The binder covers a largely helical surface of its target, the mycothiol-dependent maleylpyruvate isomerase metal-binding domain-containing protein from Actinomycetes. This surface mixes nonpolar and charged side chains and extends onto neighboring strands and loops.

Target sequence: MTQTYGEAARLPQTDRDQSAAVAEAEGRAAMAVLEKLGDDDWHRPTDCVEWDVRTLVSHLVAQCEDNISLATMARREITGRLRHPGMGPVDAHMAAQVADHTTASGPELTKRFGLLWPRAARARRRRPGLLRRARIDTGVAAAPRMSVGHLLDTVYNRDLWMHRIDLTRATGQSLVVGEHDRLIVEQVIRDLALAWSGAPVALELTGPAGGAWLLGSGEPASVVRADAVACLRALAGRDPDVPLELVRGADTALAAVRRARVVF

The starting design is a 73-residue minibinder: MFGLEIVALGIDIDNDAAIDEFIDQLTDDEGISREELKEFLRRELRRIRRRNSRRDRRLRRFLRAVLRRLERD

Structure prediction before any mutation:
């Protein structure tokens, strides 16, 4: 049987309006998780090893605040650099984010996230097109440069999505997967394919957010299969031991997928 | 940092009132002092002094404009 794989590098990026709809859907999914957190959940460790659940949620609130106010974002970049000079710039910024919410309770953070997440999505959508076309240095090795539009429309969405997974794993909630999850997965795989430099590989992702794509171009000699959520967690730098199956082809293809990173 | 680059792209550096408003927003909520901001700006200008991309030149102009407004005090 002939298996046909569309080239992931040819997938279109979601446009501004699609990306805002994804942000709203992901915000609702995140709220559903936050609303189920009980008193014992807030202190549980997460896969973000520096953060318990409360601290992780404070990052989510602060990210909304940064999206709404560029002055707040800039302040946190400055205070992060001044107060955490040994950290890389992204980590320093996040340290400043969580420091602003040190005294907030979990329920207070849930309420604030609920008020802010639709405003954050709207603020990202409304940034002017000229700004969106500008390219910036991210300070992240996995994607050293990107357009502001790419950051606003894809990276913030996958960041919230990945943290929703972190929260469900920390607390034992089931991950609810819908159509918007598939769009987020697709955009991550698009970015992976745009950065792909090895021999062509067919990537088969299982589960409700899954799909099958070609990394590279031409005929793939290798086929790698994995659970979609597990694979994307590995692409985000979580869990180096993710189960990847070499369905056929070379072990070098498996190693290349395992080595690959995408900015979340 | 890309947040400062984003702000630099969005502010008219010839508009002194916009620069002053940005300074006030950074300093009024007990985030950072004016002296901390000056020190940061001087350090950042040194860090990027040899970089000459369009992005770097725009960021440098913005940081200088902010520092100039702070130093008028």
């Amino acid at each position: 049987m002939t298996q046909t794989y569309g080239e992931a590098a040819r997938l279109p990026q979601t446009d501004r309006d699609q990306s805002a709809a994804v942000a709203e859907a992901e915000g609702r999914a995140a709220m559903a998780v936050l609303e189920k957190l009980g008193d014992d959940d807030w202190h549980r460790p997460t896969d973000c090893v520096e953060w318990d659940v409360r601290t992780l949620v404070s990052h989510l609130v602060a990210q909304c605040e940064d999206n709404i106010s560029l002055a707040t974002m800039a302040r946190r970049e400055i205070t992060g650099r001044l107060r955490h000079p040994g950290m890389g710039p992204v980590d320093a910024h996040m340290a400043a984010q969580v420091a602003d919410h040190t005294t907030a309770s979990g329920p207070e953070l849930t309420k604030r996230f609920g008020l802010l997440w639709p405003r954050a999505a709207r603020a990202r959508r409304r940034r002017p097109g000229l700004l969106r076309r500008a390219r910036i240095d991210t300070g992240v090795a996995a994607a050293p440069r990107m357009s502001v539009g790419h950051l606003l429309d894809t990276v913030y969405n996958r960041d919230l999505w990945m943290h929703r997974i972190d929260l469900t794993r920390a607390t034992g909630q089931s991950l609810v997967v819908g159509e918007h999850d598939r769009l987020i997965v697709e955009q991550v795989i698009r970015d992976l394919a745009l950065a792909w430099s090895g021999a062509p590989v067919a990537l088969e992702l299982t589960g409700p957010a899954g799909g099958a794509w070609l990394l590279g171009s031409g005929e793939p000699a290798s086929v790698v299969r994995a659970d979609a959520v597990a694979c994307l967690r590995a692409l985000a730098g979580r869990d180096p031991d993710v189960p990847l199956e070499l369905v056929r082809g070379a072990d070098t293809a498996l190693a290349a997928v395992r080595r690959a990173r995408v900015v979340f | 940092m890309f947040g400062l680059e984003i702000v630099a792209l969005g502010i008219d550096i010839d508009n002194d009132a916009a620069i002053d408003e940005f300074i006030d927003q950074l300093t009024d909520d007990e985030g950072i002092s004016r002296e901390e901001l000056k020190e940061f700006l001087r350090r950042e200008l040194r860090r990027i002094r040899r970089r000459n991309s369009r992005r770097d030149r725009r960021l440098r102009r913005f940081l200088r404009a902010v520092l100039r407004r702070l130093e008028r005090d």

All structures and effects described here come from computational prediction and may not reflect real binding. Each variant is compared with the parent sequence, the best design up to that point.

What is the verdict on G10A: tighter, looser, or the same binding? Tighter, the prediction says. Gly10, in the binder's first helix, has no steady target contact, whereas alanine grazes the target's Leu70, and binder Ile6 gains contact with Met73. Alanine may help by steadying the helix while adding a little nonpolar surface. G10A is carried forward.

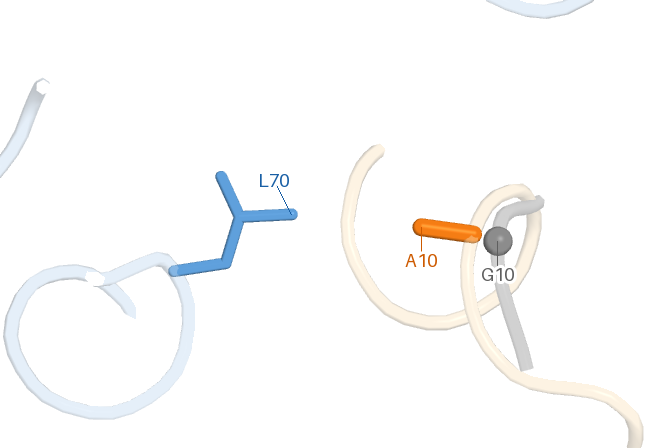
G10A beside the target's Leu70, with the old side chain gray, the new one orange and target residues blue. Dashes in these pictures mark polar contacts in a single prediction; only those that persist from model to model count as bonds in the text.

Following R55Q, how does the binder compare with the parent sequence? It is predicted to bind comparably. Arg55, in the fourth helix, forms a salt bridge with the target's Asp137 but sits near the like-charged Arg145. Glutamine only brushes the target's Arg135, while binder Arg51 takes up a bridge to Asp137, perhaps compensating. The parent stays.

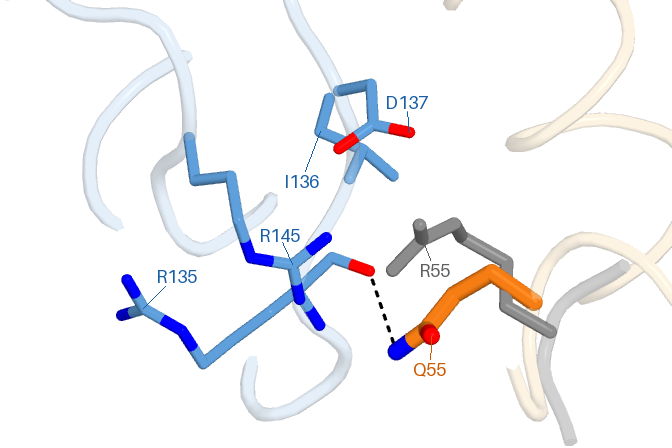
R55Q with the target's Arg135, Ile136, Asp137 and Arg145.

Is pairing L4K with F40L harmful or helpful? Very harmful, by prediction, and the variant cannot be placed reliably on the target. In the parent, binder Leu4 touches the target's Ile78 and hydrogen-bonds through its backbone to Glu77, while Phe40, in the third helix, lies against Ile78, Arg81 and Leu82. Either mutation could disturb the nonpolar packing around Ile78. Neither is kept.

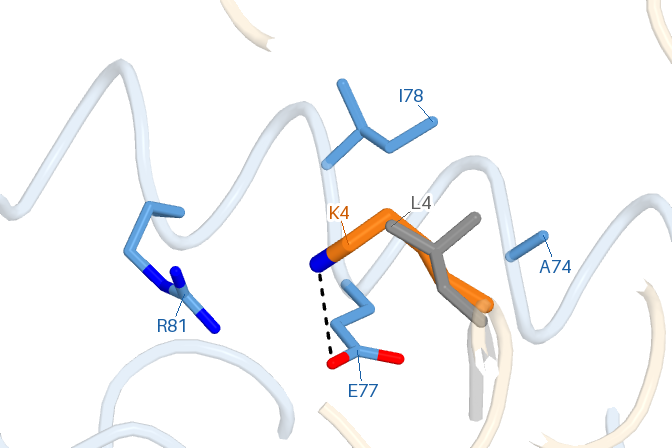
L4K with the target's Ala74, Glu77, Ile78 and Arg81.

What do M1L and F40V together do to the interaction? They are predicted to loosen it greatly. At the binder's tip, leucine keeps methionine's contact with the target's Glu77 but not with Arg81. Valine at position 40 still meets Ile78 and Leu82, yet also loses Arg81. Shorter reach may explain the result, though the two effects cannot be separated. Both mutations are dropped.

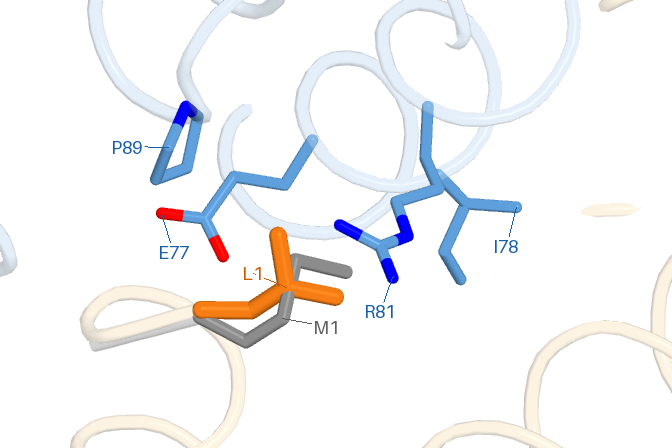
M1L with the target's Glu77, Ile78, Arg81 and Pro89.

Do L9V and I13P give tighter, looser, or the same binding? Tighter, as modelled. Valine in the first helix retains leucine's contacts with the target's Leu131 and Ala134. Loop position 13 makes no lasting contact with either side chain, though proline might stiffen the loop. Elsewhere, binder Glu5 settles against Asp137, and Arg55 against Ile136 and Arg145. Neither mutation can claim the gain alone, and both join the parent sequence.

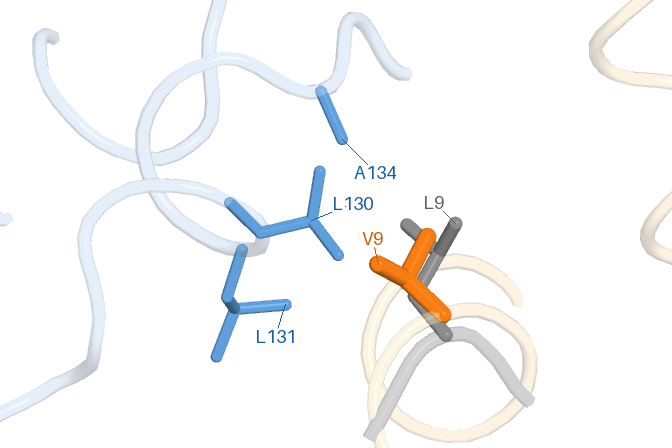
L9V with the target's Leu130, Leu131 and Ala134.

How does binding after E39R compare with the parent's? It is expected to be similar. Neither glutamate nor arginine at this third-helix position touches the target consistently, which probably explains why reversing the charge matters so little. The parent is unchanged.

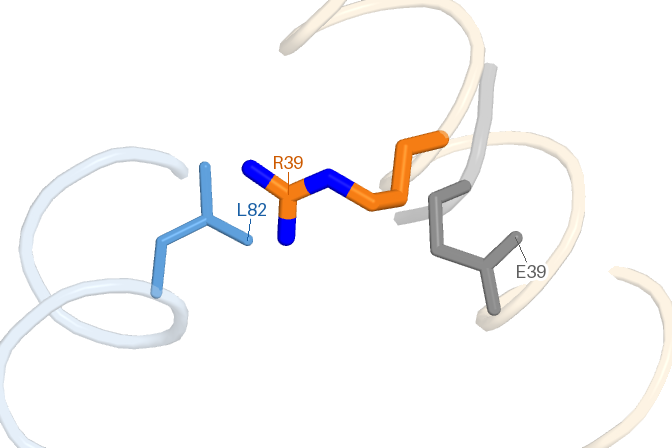
E39R near the target's Leu82.

Does M1D harm or help? Apparently neither, in the prediction. Aspartate preserves binder Met1's contacts with the target's Glu77 and Arg81 and adds a salt bridge to Arg81. It also puts a negative charge near Glu77, so attraction and repulsion may cancel. Met1 stays.

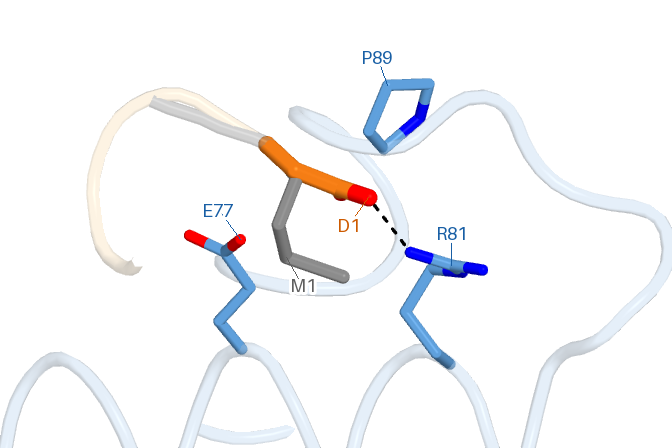
M1D with the target's Glu77, Arg81 and Pro89.

What happens to the interaction with E36Q and F40D? It is predicted to weaken sharply, and no dependable bound arrangement emerges. Both sites lie in the binder's third helix, where Glu36 only skims the target's Leu82 and Phe40 covers Ile78, Arg81 and Leu82. Putting a short, charged side chain against that largely nonpolar patch is a plausible cause, although E36Q may contribute. The variant is discarded.

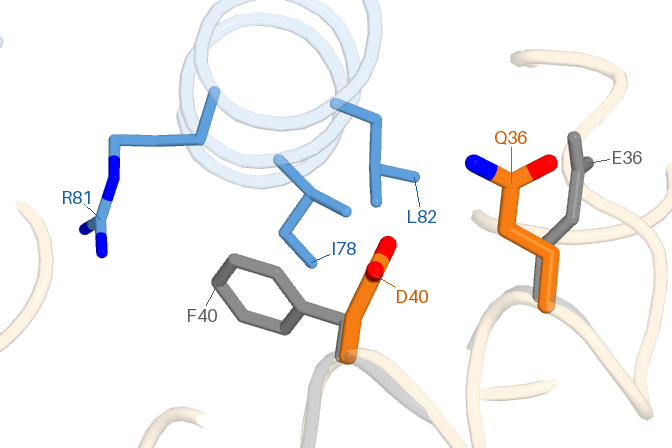
F40D and E36Q, laid onto the earlier design's pose, with the target's Ile78, Arg81 and Leu82.

What is the verdict on L4Y with Q25V: tighter, looser, or the same? Much looser, by prediction. Tyrosine keeps Leu4's backbone bond to the target's Glu77 and its contact with Ile78, and also reaches Ala74. Valine, like Gln25 in the second helix, touches Ala71. However, binder Met1 loses Glu77 and Arg81, and Phe2 loses Ile136. The larger ring may displace the binder's tip, but contacts also form elsewhere and the cause is uncertain. The parent stands.

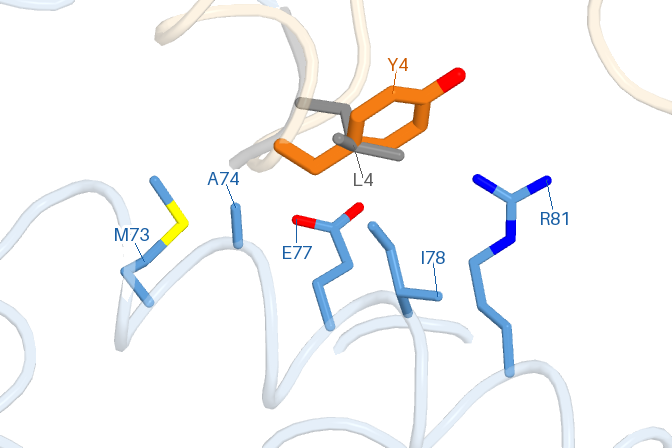
L4Y with the target's Met73, Ala74, Glu77, Ile78 and Arg81.

Following R55K, how does the binder compare with its parent? Its computed binding is about equal. Lysine retains the salt bridge to the target's Asp137, giving up arginine's contacts with Arg135, Ile136 and Arg145, along with the like-charge pairing with Arg145. Since glutamine is tolerated too, this position seems undemanding. Arg55 remains.

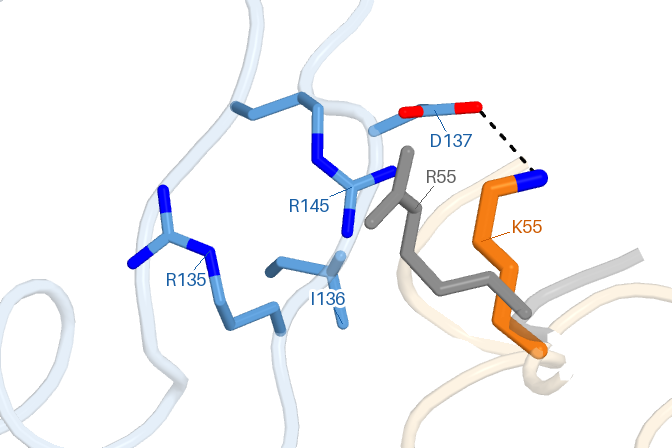
R55K with the target's Arg135, Ile136, Asp137 and Arg145.

Is combining I6E with I32Y harmful or helpful? Severely harmful, the prediction suggests, leaving no trustworthy placement. In the parent, binder Ile6 nestles among the target's Leu70, Met73, Leu131 and Ile136, while Ile32, in a loop, rests on Ile78 and Thr79. Burying glutamate among nonpolar residues is generally costly, and tyrosine may crowd the other site. Both isoleucines stay.

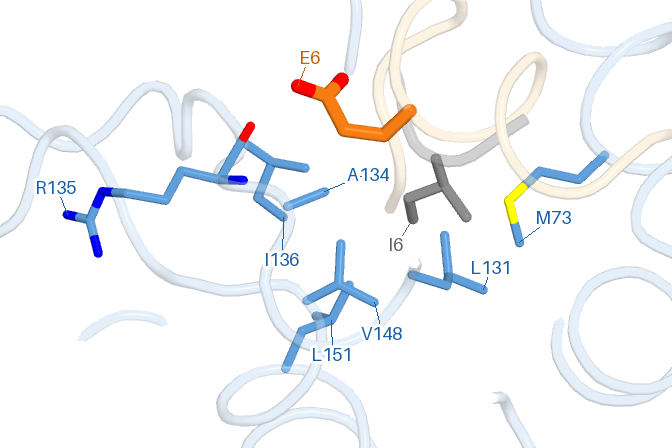
I6E with the target's Met73, Leu131, Ile136, Val148 and Leu151.

What do I6S and I32W do to the interaction? They loosen it drastically in the prediction, again without a reliable complex. Small, polar serine would leave the binder's Ile6 site underfilled, while tryptophan brings much more bulk toward the target's Ile78 and Thr79. Because both positions change together again, either could be responsible. The parent is retained.

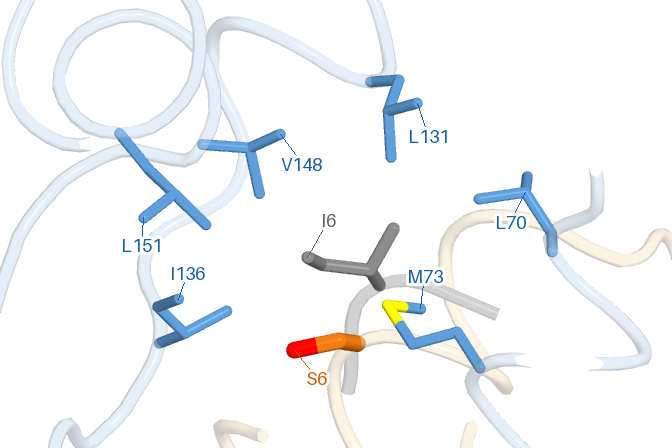
I6S with the target's Leu70, Met73, Leu131, Ile136, Val148 and Leu151.

Is binding tighter, looser, or the same with A10E and Q25W? Far looser, as computed. Glutamate presses against the target's Leu70 and Leu131, which binder Ala10 only grazes. Tryptophan extends Gln25's contact with Ala71 to Thr72 and Arg75, while binder Ile6 loses Met73. A charge between leucines, or excess bulk at either site, may outweigh the added contact. Neither mutation is adopted.

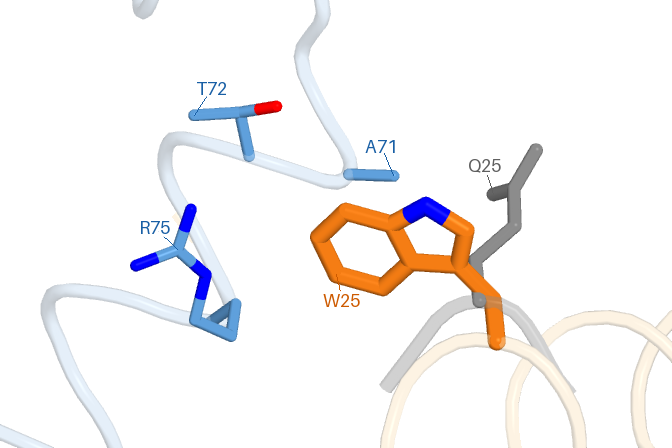
Q25W with the target's Ala71, Thr72 and Arg75.

With M1D and L41I, how does the binder compare with the parent sequence? It is expected to bind about as well. Aspartate again trades methionine's packing for a salt bridge to the target's Arg81 and an unfavorable proximity to Glu77. Position 41, in the third helix, has no regular target contact as leucine or isoleucine, consistent with a quiet substitution. Nothing is carried forward.

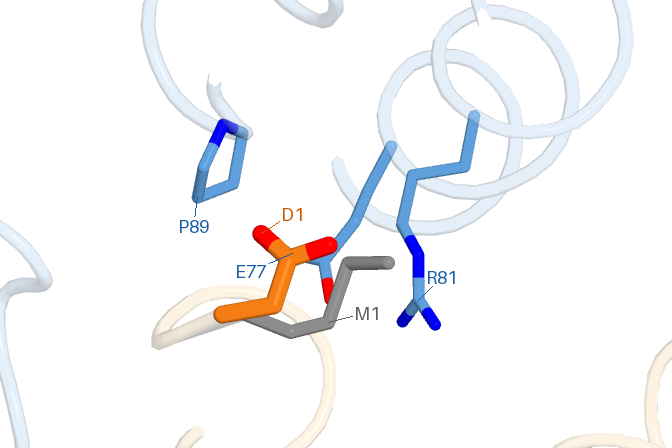
M1D with the target's Glu77, Arg81 and Pro89.

Are V9A and T27V together harmful or helpful? Helpful, according to the prediction. Alanine makes lighter contact than binder Val9 with the target's Leu131 and Ala134, and position 27, in the second helix, has no steady contact before or after. Nearby, binder Leu26 and Glu30 gain contact with Ala71, and Glu30 hydrogen-bonds to Thr72, while Met1 leaves Glu77 and Arg81 and Leu4 leaves Ile78. The binder may be reseating in favor of its second helix, though which mutation drives this is unknown. Both enter the parent sequence.

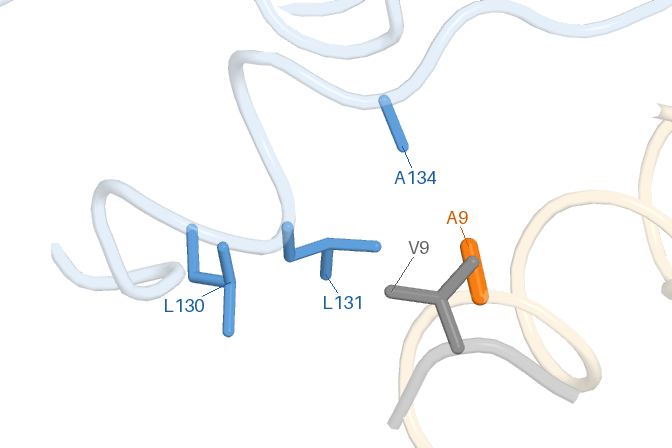
V9A with the target's Leu130, Leu131 and Ala134.

What does F40L alone do to the interaction? It is predicted to loosen it substantially. Leucine still touches the target's Ile78 and Leu82 but, like valine, misses Arg81. This isolates a large cost at binder position 40 and suggests that being nonpolar is not enough: the broad aromatic ring probably matters, including where it meets arginine. Phe40 stays.

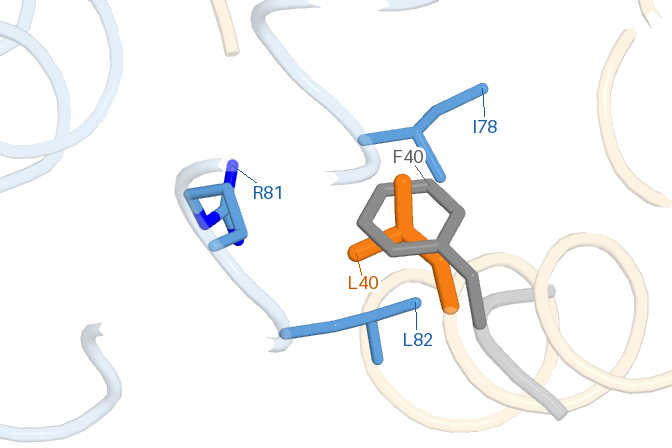
F40L with the target's Ile78, Arg81 and Leu82.

What is the verdict on A10I with E30F: tighter, looser, or the same? Much looser, as modelled. Isoleucine adds the target's Leu70 to binder Ala10's contact with Leu131. Phenylalanine keeps Glu30's contacts with Ala71, Thr72 and Arg75 but forfeits the hydrogen bond to Thr72 and the salt bridge to Arg75. Lost polar pairing, crowding at position 10, or both could explain the drop. The parent is kept.

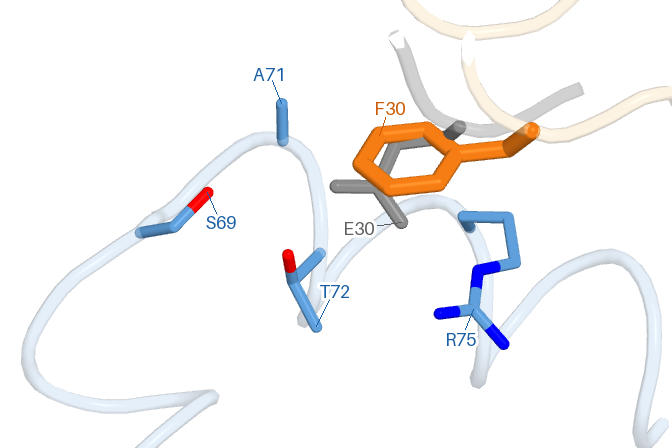
E30F with the target's Ser69, Ala71, Thr72 and Arg75.

The best design overall carries L9A, G10A, I13P and T27V. It is predicted to bind far better than the starting design, with a confidently modelled interface.

Its sequence is: MFGLEIVAAAIDPDNDAAIDEFIDQLVDDEGISREELKEFLRRELRRIRRRNSRRDRRLRRFLRAVLRRLERD

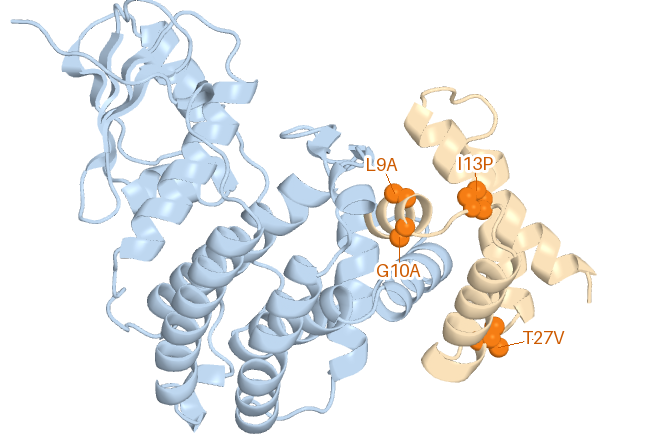
The whole final complex, with the target pale blue, the binder pale orange and the side chains that differ from the start as orange spheres.

For this target, the predictions most clearly favor phenylalanine at binder position 40, spanning the target's Ile78, Arg81 and Leu82. They also favor a small alanine at position 10, beside Leu131, and accommodate another at position 9. Evidence from paired mutations supports keeping Ile6 against the target's Met73 and Leu131, Ile32 against Ile78 and Thr79, Leu4 by Glu77, Gln25 by Ala71, and Glu30 for its polar bonds to Thr72 and Arg75. Binder positions 1, 39, 41 and 55 appear more forgiving.

The predictions disfavor shrinking Phe40 and, less certainly, placing charged or polar residues on the nonpolar patches or adding bulk at positions 4, 10, 25 and 32. They favor a close fit of modest side chains around that aromatic anchor, since extra contact alone does not ensure better predicted binding.